Editing a nanobody against a bacterial cupin

The target is a quercetin dioxygenase-like cupin family protein from Dermacoccaceae, possibly a single domain of it, and the binder is a nanobody of 113 residues. None of these binders has been made or tested: all structures and binding effects are computed.

Target sequence: MKTVRLDDVYPDERERAGESKVGRSALTLKGGGGQTLGQVLLTMNAGSQLADHNNPGEATLLVLSGEVTLGWADGSARLKAGEYTVIPQTKHRLDAHADSVVLLSVARTG

Starting nanobody: DVQLQASGGGSVQAGGSLRLSCVASQNLDNFKTMGWYRQVPGSQRERVALIVRGFPMYAGSVEGRFTISRDNAKNSIYLQMNNLKPEDSAVYYCRARRNGSYWGQGTQVTVSS

Predicted starting complex, target first:
């Protein structure tokens, strides 16, 4: 069994986010070809966003560092480090208020 | 300051295999993060594989086909590439990170259909 401390990957992800035109970097921790569970570490610069999109199933958001707002048509939720939520199964967006790192998890249905 | 020398590229048919090697000019004990990247002319450099202390992570497009490894005794990082596809054709670069990044010279991989 192999383990990793997620904060050991933060410097690389922060560098990639800084070099990115969209101000964010994604690292797939779990997922790919036919797997039902997907987990992505998303690193966002302050002021960057992940525009409106839908997830292919049930999804959650855990904020590991920083502060973000999860928004959708009927509302929004502001989350800081250590905070967690179930992402609504509707079109939603994510905005970073500070340099942030979040863990996105998706369980694909069907 | 560390220098990285990548090698092992070449031409193969689709479905074939190659093993890339990257030799460092000093030991790798102080480098937590190492990786392989690739670039097609006119495109941004793409991360293919990352290894953090021994935990490997891959781009979705290569997962199940590529394996990254390190051998500290030989100051080397490897990328085993199996079931190669024409879209894997690129110049491949190795990278090691301590406080900043150190990049190897590229090695060309060409996969013909």
């Amino acid at each position: 069994m192999k383990t990793v401390r997620l904060d050991d990957v933060y410097p690389d992800e922060r560098e990639r986010a800084g070099e990115s035109k969209v101000g964010r970097s994604a690292l797939t921790l779990k997922g790919g070809g036919g797997q039902t569970l997907g987990q992505v570490l998303l690193t966002m610069n302050a002021g960057s966003q992940l525009a409106d999109h839908n997830n292919p199933g049930e999804a959650t958001l855990l904020v590991l560092s920083g502060e973000v707002t999860l928004g959708w048509a009927d509302g929004s939720a502001r989350l800081k480090a250590g905070e967690y939520t179930v992402i609504p199964q509707t079109k939603h967006r994510l905005d970073a208020h500070a340099d942030s790192v979040v863990l996105l998890s998706v369980a694909r249905t069907g | 300051d560390v220098q990285l020398q990548a090698s092992g590229g070449g031409s193969v048919q689709a479905g074939g295999s190659l093993r890339l090697s990257c030799v460092a000019s000093q030991n790798l004990d102080n480098f937590k993060t190492m990786g392989w990247y690739r670039q097609v002319p006119g495109s941004q450099r793409e991360r293919v594989a990352l290894i953090v202390r021994g935990f490997p992570m891959y781009a979705g497009s290569v997962e199940g086909r590529f394996t990254i490894s390190r051998d500290n005794a030989k100051n080397s990082i490897y990328l085993q590439m199996n079931n190669l596809k024409p879209e894997d054709s690129a110049v491949y670069y190795c990278r090691a990170r301590r406080n900043g990044s150190y990049w190897g010279q590229g090695t060309q991989v060409t996969v013909s259909s």

Residues are numbered sequentially along each chain, not by an antibody scheme. The starting nanobody sits against the target's N-terminal region. Its K32 (CDR1) and R53 (CDR2) form salt bridges with target D8, while R47 (framework), R95 and R97 (CDR3) pair with acids among target D12, E13 and E15. In CDR2, V52 and F55 lie against target V4 and its neighbors, and L50 and M57 against target L27. Each step edits the best design so far, initially this one, and is compared with it.

What follows from two CDR2 edits, V to R at position 52 and R to S at position 53?

Prediction: The pair is computed to be strongly unfavorable and is dropped. V52 lay against target V4, D8 and V9, and R53 paired with D8, but neither replacement can be placed reliably. A long, charged arginine may fit poorly beside the target's valines, though the two edits cannot be separated here.

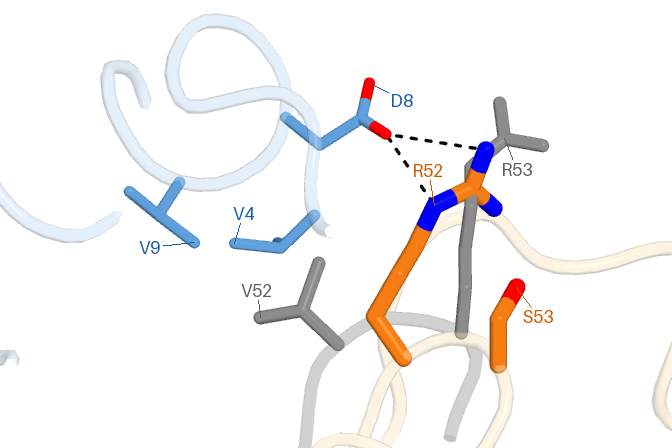
V to R at position 52 and R to S at position 53 near target V4, D8 and V9, with old side chains gray, new ones orange and target residues blue. Here and below, any dashes link polar atoms that lie close in one sampled model; the description keeps to bonds found in a majority of the models.

How does M to V at position 57, also in CDR2, fare?

Prediction: Computed binding is about unchanged, and M57 stays. Valine still rests on target L27, suggesting that a shorter nonpolar side chain suffices. Elsewhere, a new backbone hydrogen bond from binder G54 to target K2 may offset F55 losing touch with target K2 and T3.

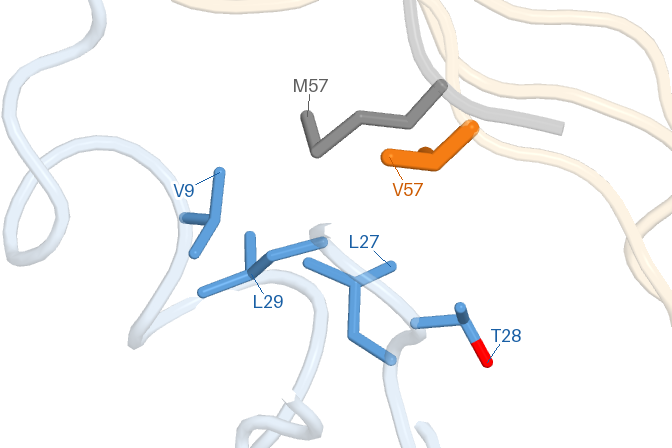
M to V at position 57, with target V9, L27, T28 and L29.

What about F to I at position 55?

Prediction: The design is inferior by the score, so F55 remains. The ring lay across target K2, T3 and V4, whereas isoleucine's placement is uncertain. A broad, flat side chain may cover this stretch better than a branched one.

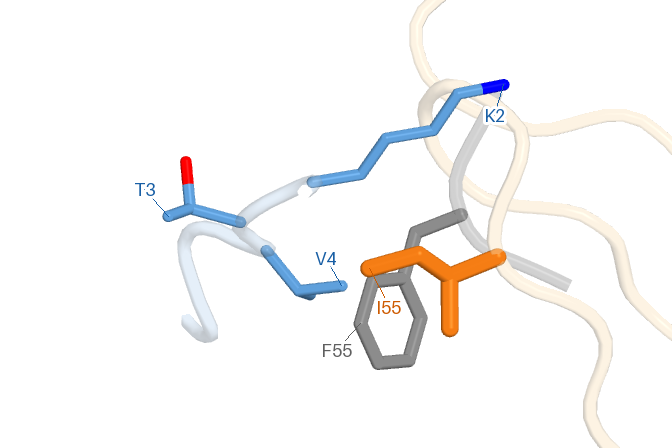
F to I at position 55, with target K2, T3 and V4.

What does G to N at position 54 do?

Prediction: Computed binding goes up, and N54 is carried forward. Both glycine and asparagine only graze target K2, so the contacts do not explain the gain.

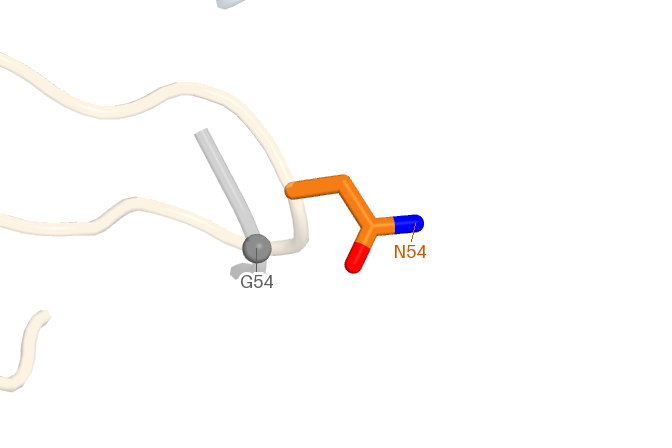
G to N at position 54, with no target residue near enough to draw.

What happens with R to M at position 53?

Prediction: The edit is computed to be roughly neutral and is not kept. The salt bridge to target D8 disappears, and methionine finds no lasting partner. At target D12, binder R47 gains a salt bridge while T33 loses a hydrogen bond. The link from R53 to D8 appears dispensable.

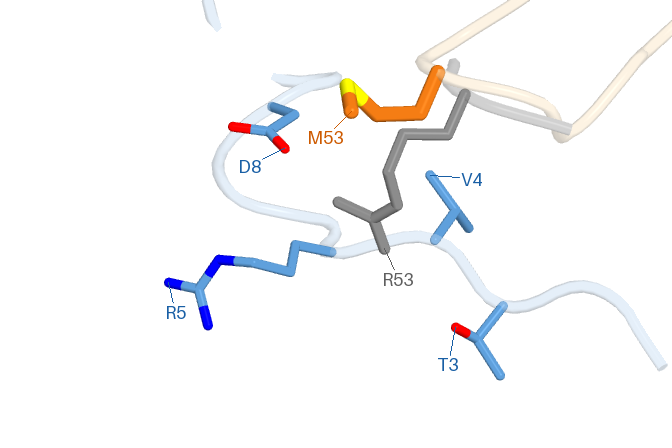
R to M at position 53, with target T3, V4, R5 and D8.

In CDR3, what is the effect of R to N at position 95?

Prediction: Computed binding goes down, and the edit is discarded. Arginine bridged target D12 and E15, while the shorter, neutral asparagine holds on to neither. These helix acids probably need a positive partner.

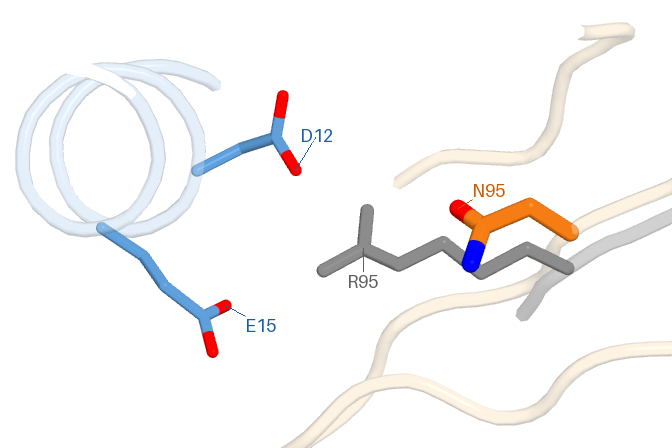
R to N at position 95, with target D12 and E15.

How do R to K at position 95 and R to L at position 97 fare together?

Prediction: This combination is computed to be unfavorable and is set aside. Lysine preserves the salt bridges to target D12 and E15. Leucine lies against target P11 and D12 but cannot make the salt bridges that R97 made with D12 and E15. That lost charge is a plausible cause, although both edits are in play.

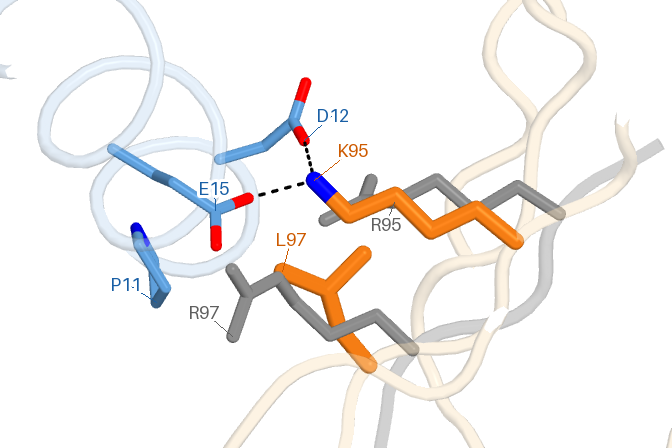
R to K at position 95 and R to L at position 97, with target P11, D12 and E15.

And R to Y at position 95 with R to T at position 97?

Prediction: By the score the result is inferior, so both arginines stay. Tyrosine hydrogen-bonds to target D12 and R16, and threonine only brushes D12. Neutral polar contacts seem a poor substitute for the lost salt bridges.

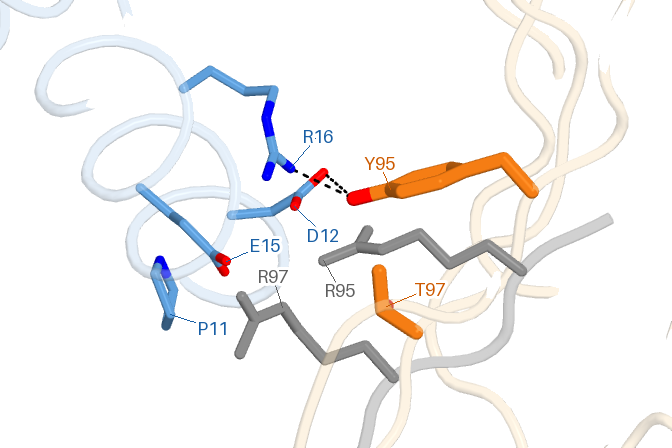
R to Y at position 95 and R to T at position 97, with target P11, D12, E15 and R16.

What comes of R to P at position 95 with R to L at position 97?

Prediction: Computed binding goes down, and neither edit is kept. Proline makes no persistent contact, and leucine merely skims target D12, E15 and R16. Both charges are gone from CDR3, and proline may also distort its backbone.

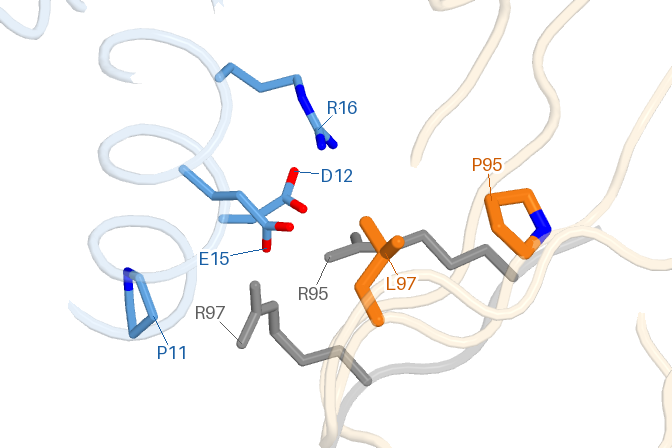
R to P at position 95 and R to L at position 97, with target P11, D12, E15 and R16.

What does R to K at position 95 do alone?

Prediction: It is computed to be favorable, and K95 joins N54 in the best design so far. The salt bridges to target D12 and E15 persist, and binder S101 gains a hydrogen bond to E15, which may contribute. This points to leucine as the liability in the earlier pairing of K95 with L97.

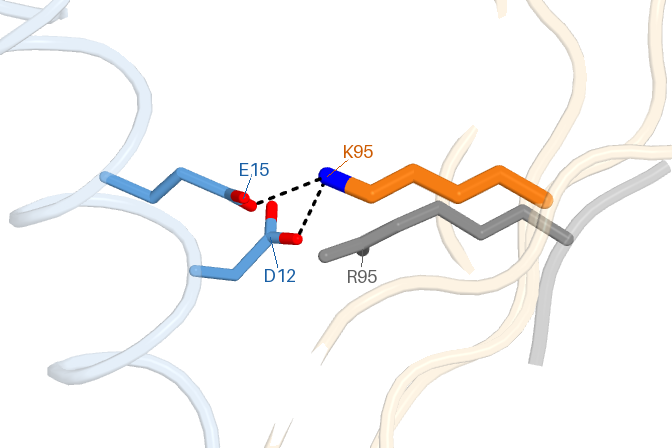
R to K at position 95, with target D12 and E15.

What results from V to A at position 52, in CDR2, with S to G at position 101, in CDR3?

Prediction: Computed binding goes up sharply, and both edits are carried forward. Valine pressed on target V4, whereas alanine only lightly touches T3, V4 and V9. Glycine gives up serine's hydrogen bond to target E15. Meanwhile, binder T33 settles on target V9, R53 hydrogen-bonds to target T3, and N54 to the backbone of target M1. A smaller residue at 52 may let CDR2 seat more closely, but neither edit is tried alone, so the credit belongs to the pair.

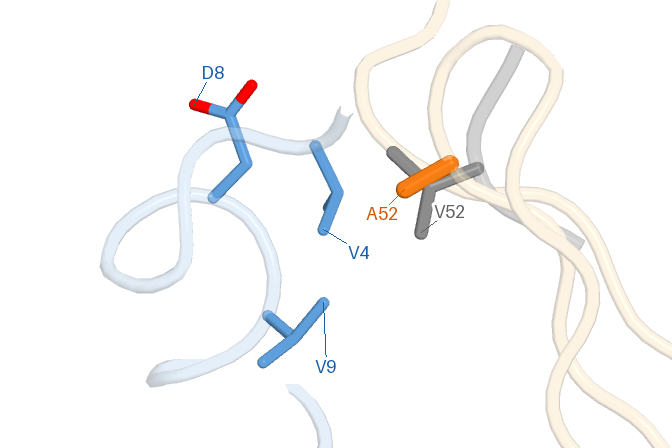
V to A at position 52, with target V4, D8 and V9.

How does F to E at position 55 turn out?

Prediction: The design is far inferior by the score, and F55 is retained. Phenylalanine covered target K2, T3, V4 and L29, while glutamate reaches only K2 and V4. Binder T33 and L50 also lose contact with target V9. Together with the isoleucine result, this suggests that the patch suits a large aromatic group.

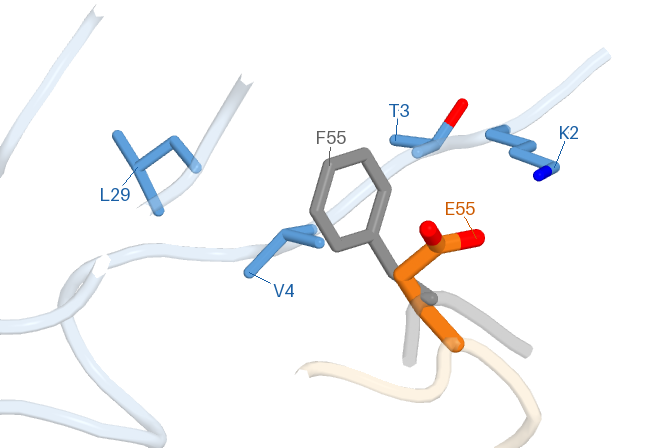
F to E at position 55, with target K2, T3, V4 and L29.

What about Y to H at position 58, in CDR2?

Prediction: Computed binding hardly moves, and Y58 stays. Either ring just grazes target T28, so this position probably contributes little.

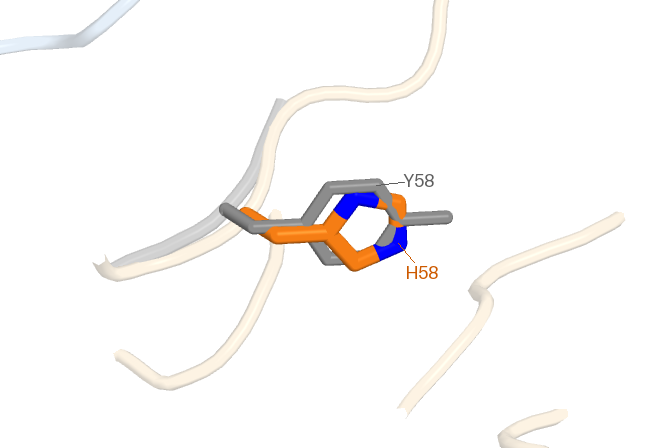
Y to H at position 58, with no target residue near enough to draw.

What happens on reversing an earlier edit, with K to R at position 95?

Prediction: The two designs are about level by the score, and K95 remains. Arginine bridges to target E15, where lysine reached both D12 and E15. Lysine's earlier advantage does not reappear in this background, so the positive charge seems to matter more than which residue supplies it.

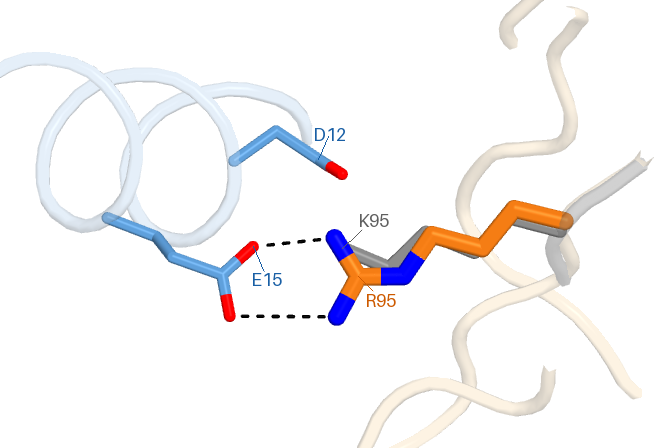
K to R at position 95, with target D12 and E15.

What does R to L at position 97 do alone?

Prediction: The edit is computed to be strongly unfavorable and is dropped. Leucine keeps the packing on target P11 and D12 but forfeits the salt bridges to D12 and E15. Binder Y37 and R47 pick up contacts with D12 as T33 loses its own, evidently without making up the difference. Arginine's charge appears central here.

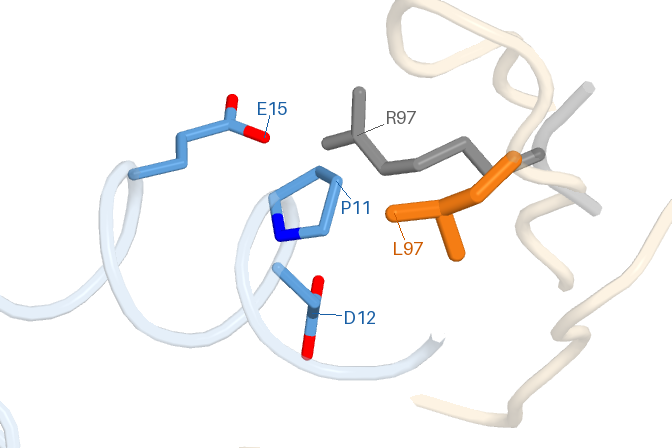
R to L at position 97, with target P11, D12 and E15.

How does T to N at position 33, in CDR1, compare?

Prediction: Computed binding stays about the same, and T33 is kept. Asparagine retains the hydrogen bond to target D12 and trades packing on V9 and D12 for a hydrogen bond to the backbone of target D8, apparently an even exchange.

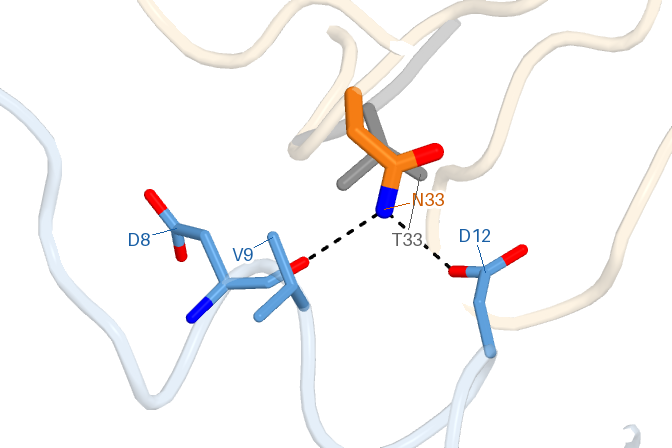
T to N at position 33, with target D8, V9 and D12.

The best design overall carries V to A at position 52, G to N at position 54, R to K at position 95 and S to G at position 101. It is far superior to the start by the score, and its interface is modelled with confidence.

Final nanobody: DVQLQASGGGSVQAGGSLRLSCVASQNLDNFKTMGWYRQVPGSQRERVALIARNFPMYAGSVEGRFTISRDNAKNSIYLQMNNLKPEDSAVYYCKARRNGGYWGQGTQVTVSS

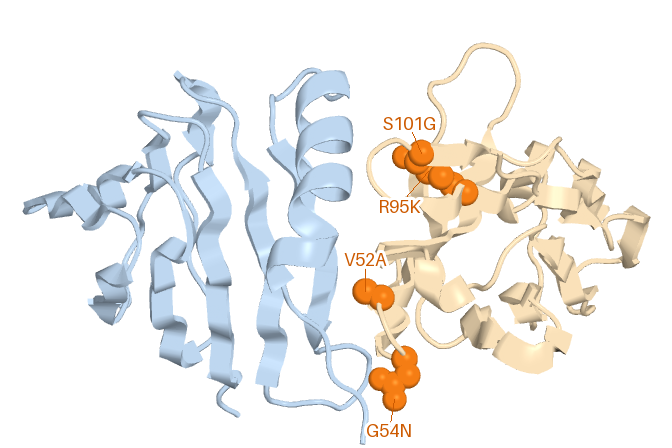
The final complex, with the target pale blue, the binder pale orange and side chains that differ from the start as orange spheres.

Against this target, the predictions favor positive side chains facing the helix acids D12 and E15: lysine or arginine at binder position 95, and arginine at 97. Over target K2, T3, V4 and L29, they favor phenylalanine at 55, with asparagine beside it at 54. Alanine at 52 and glycine at 101 are favored as a pair. Binder L50 and M57 supply nonpolar cover for target L27, while K32 and R47 pair with target D8 and E13, though of these only position 57 is varied. Positions 33, 53, 57 and 58 each tolerate a substitution with little computed effect. The predictions argue against removing the charge at 95 or 97, replacing the ring at 55 with a branched or acidic side chain, and combining arginine at 52 with serine at 53.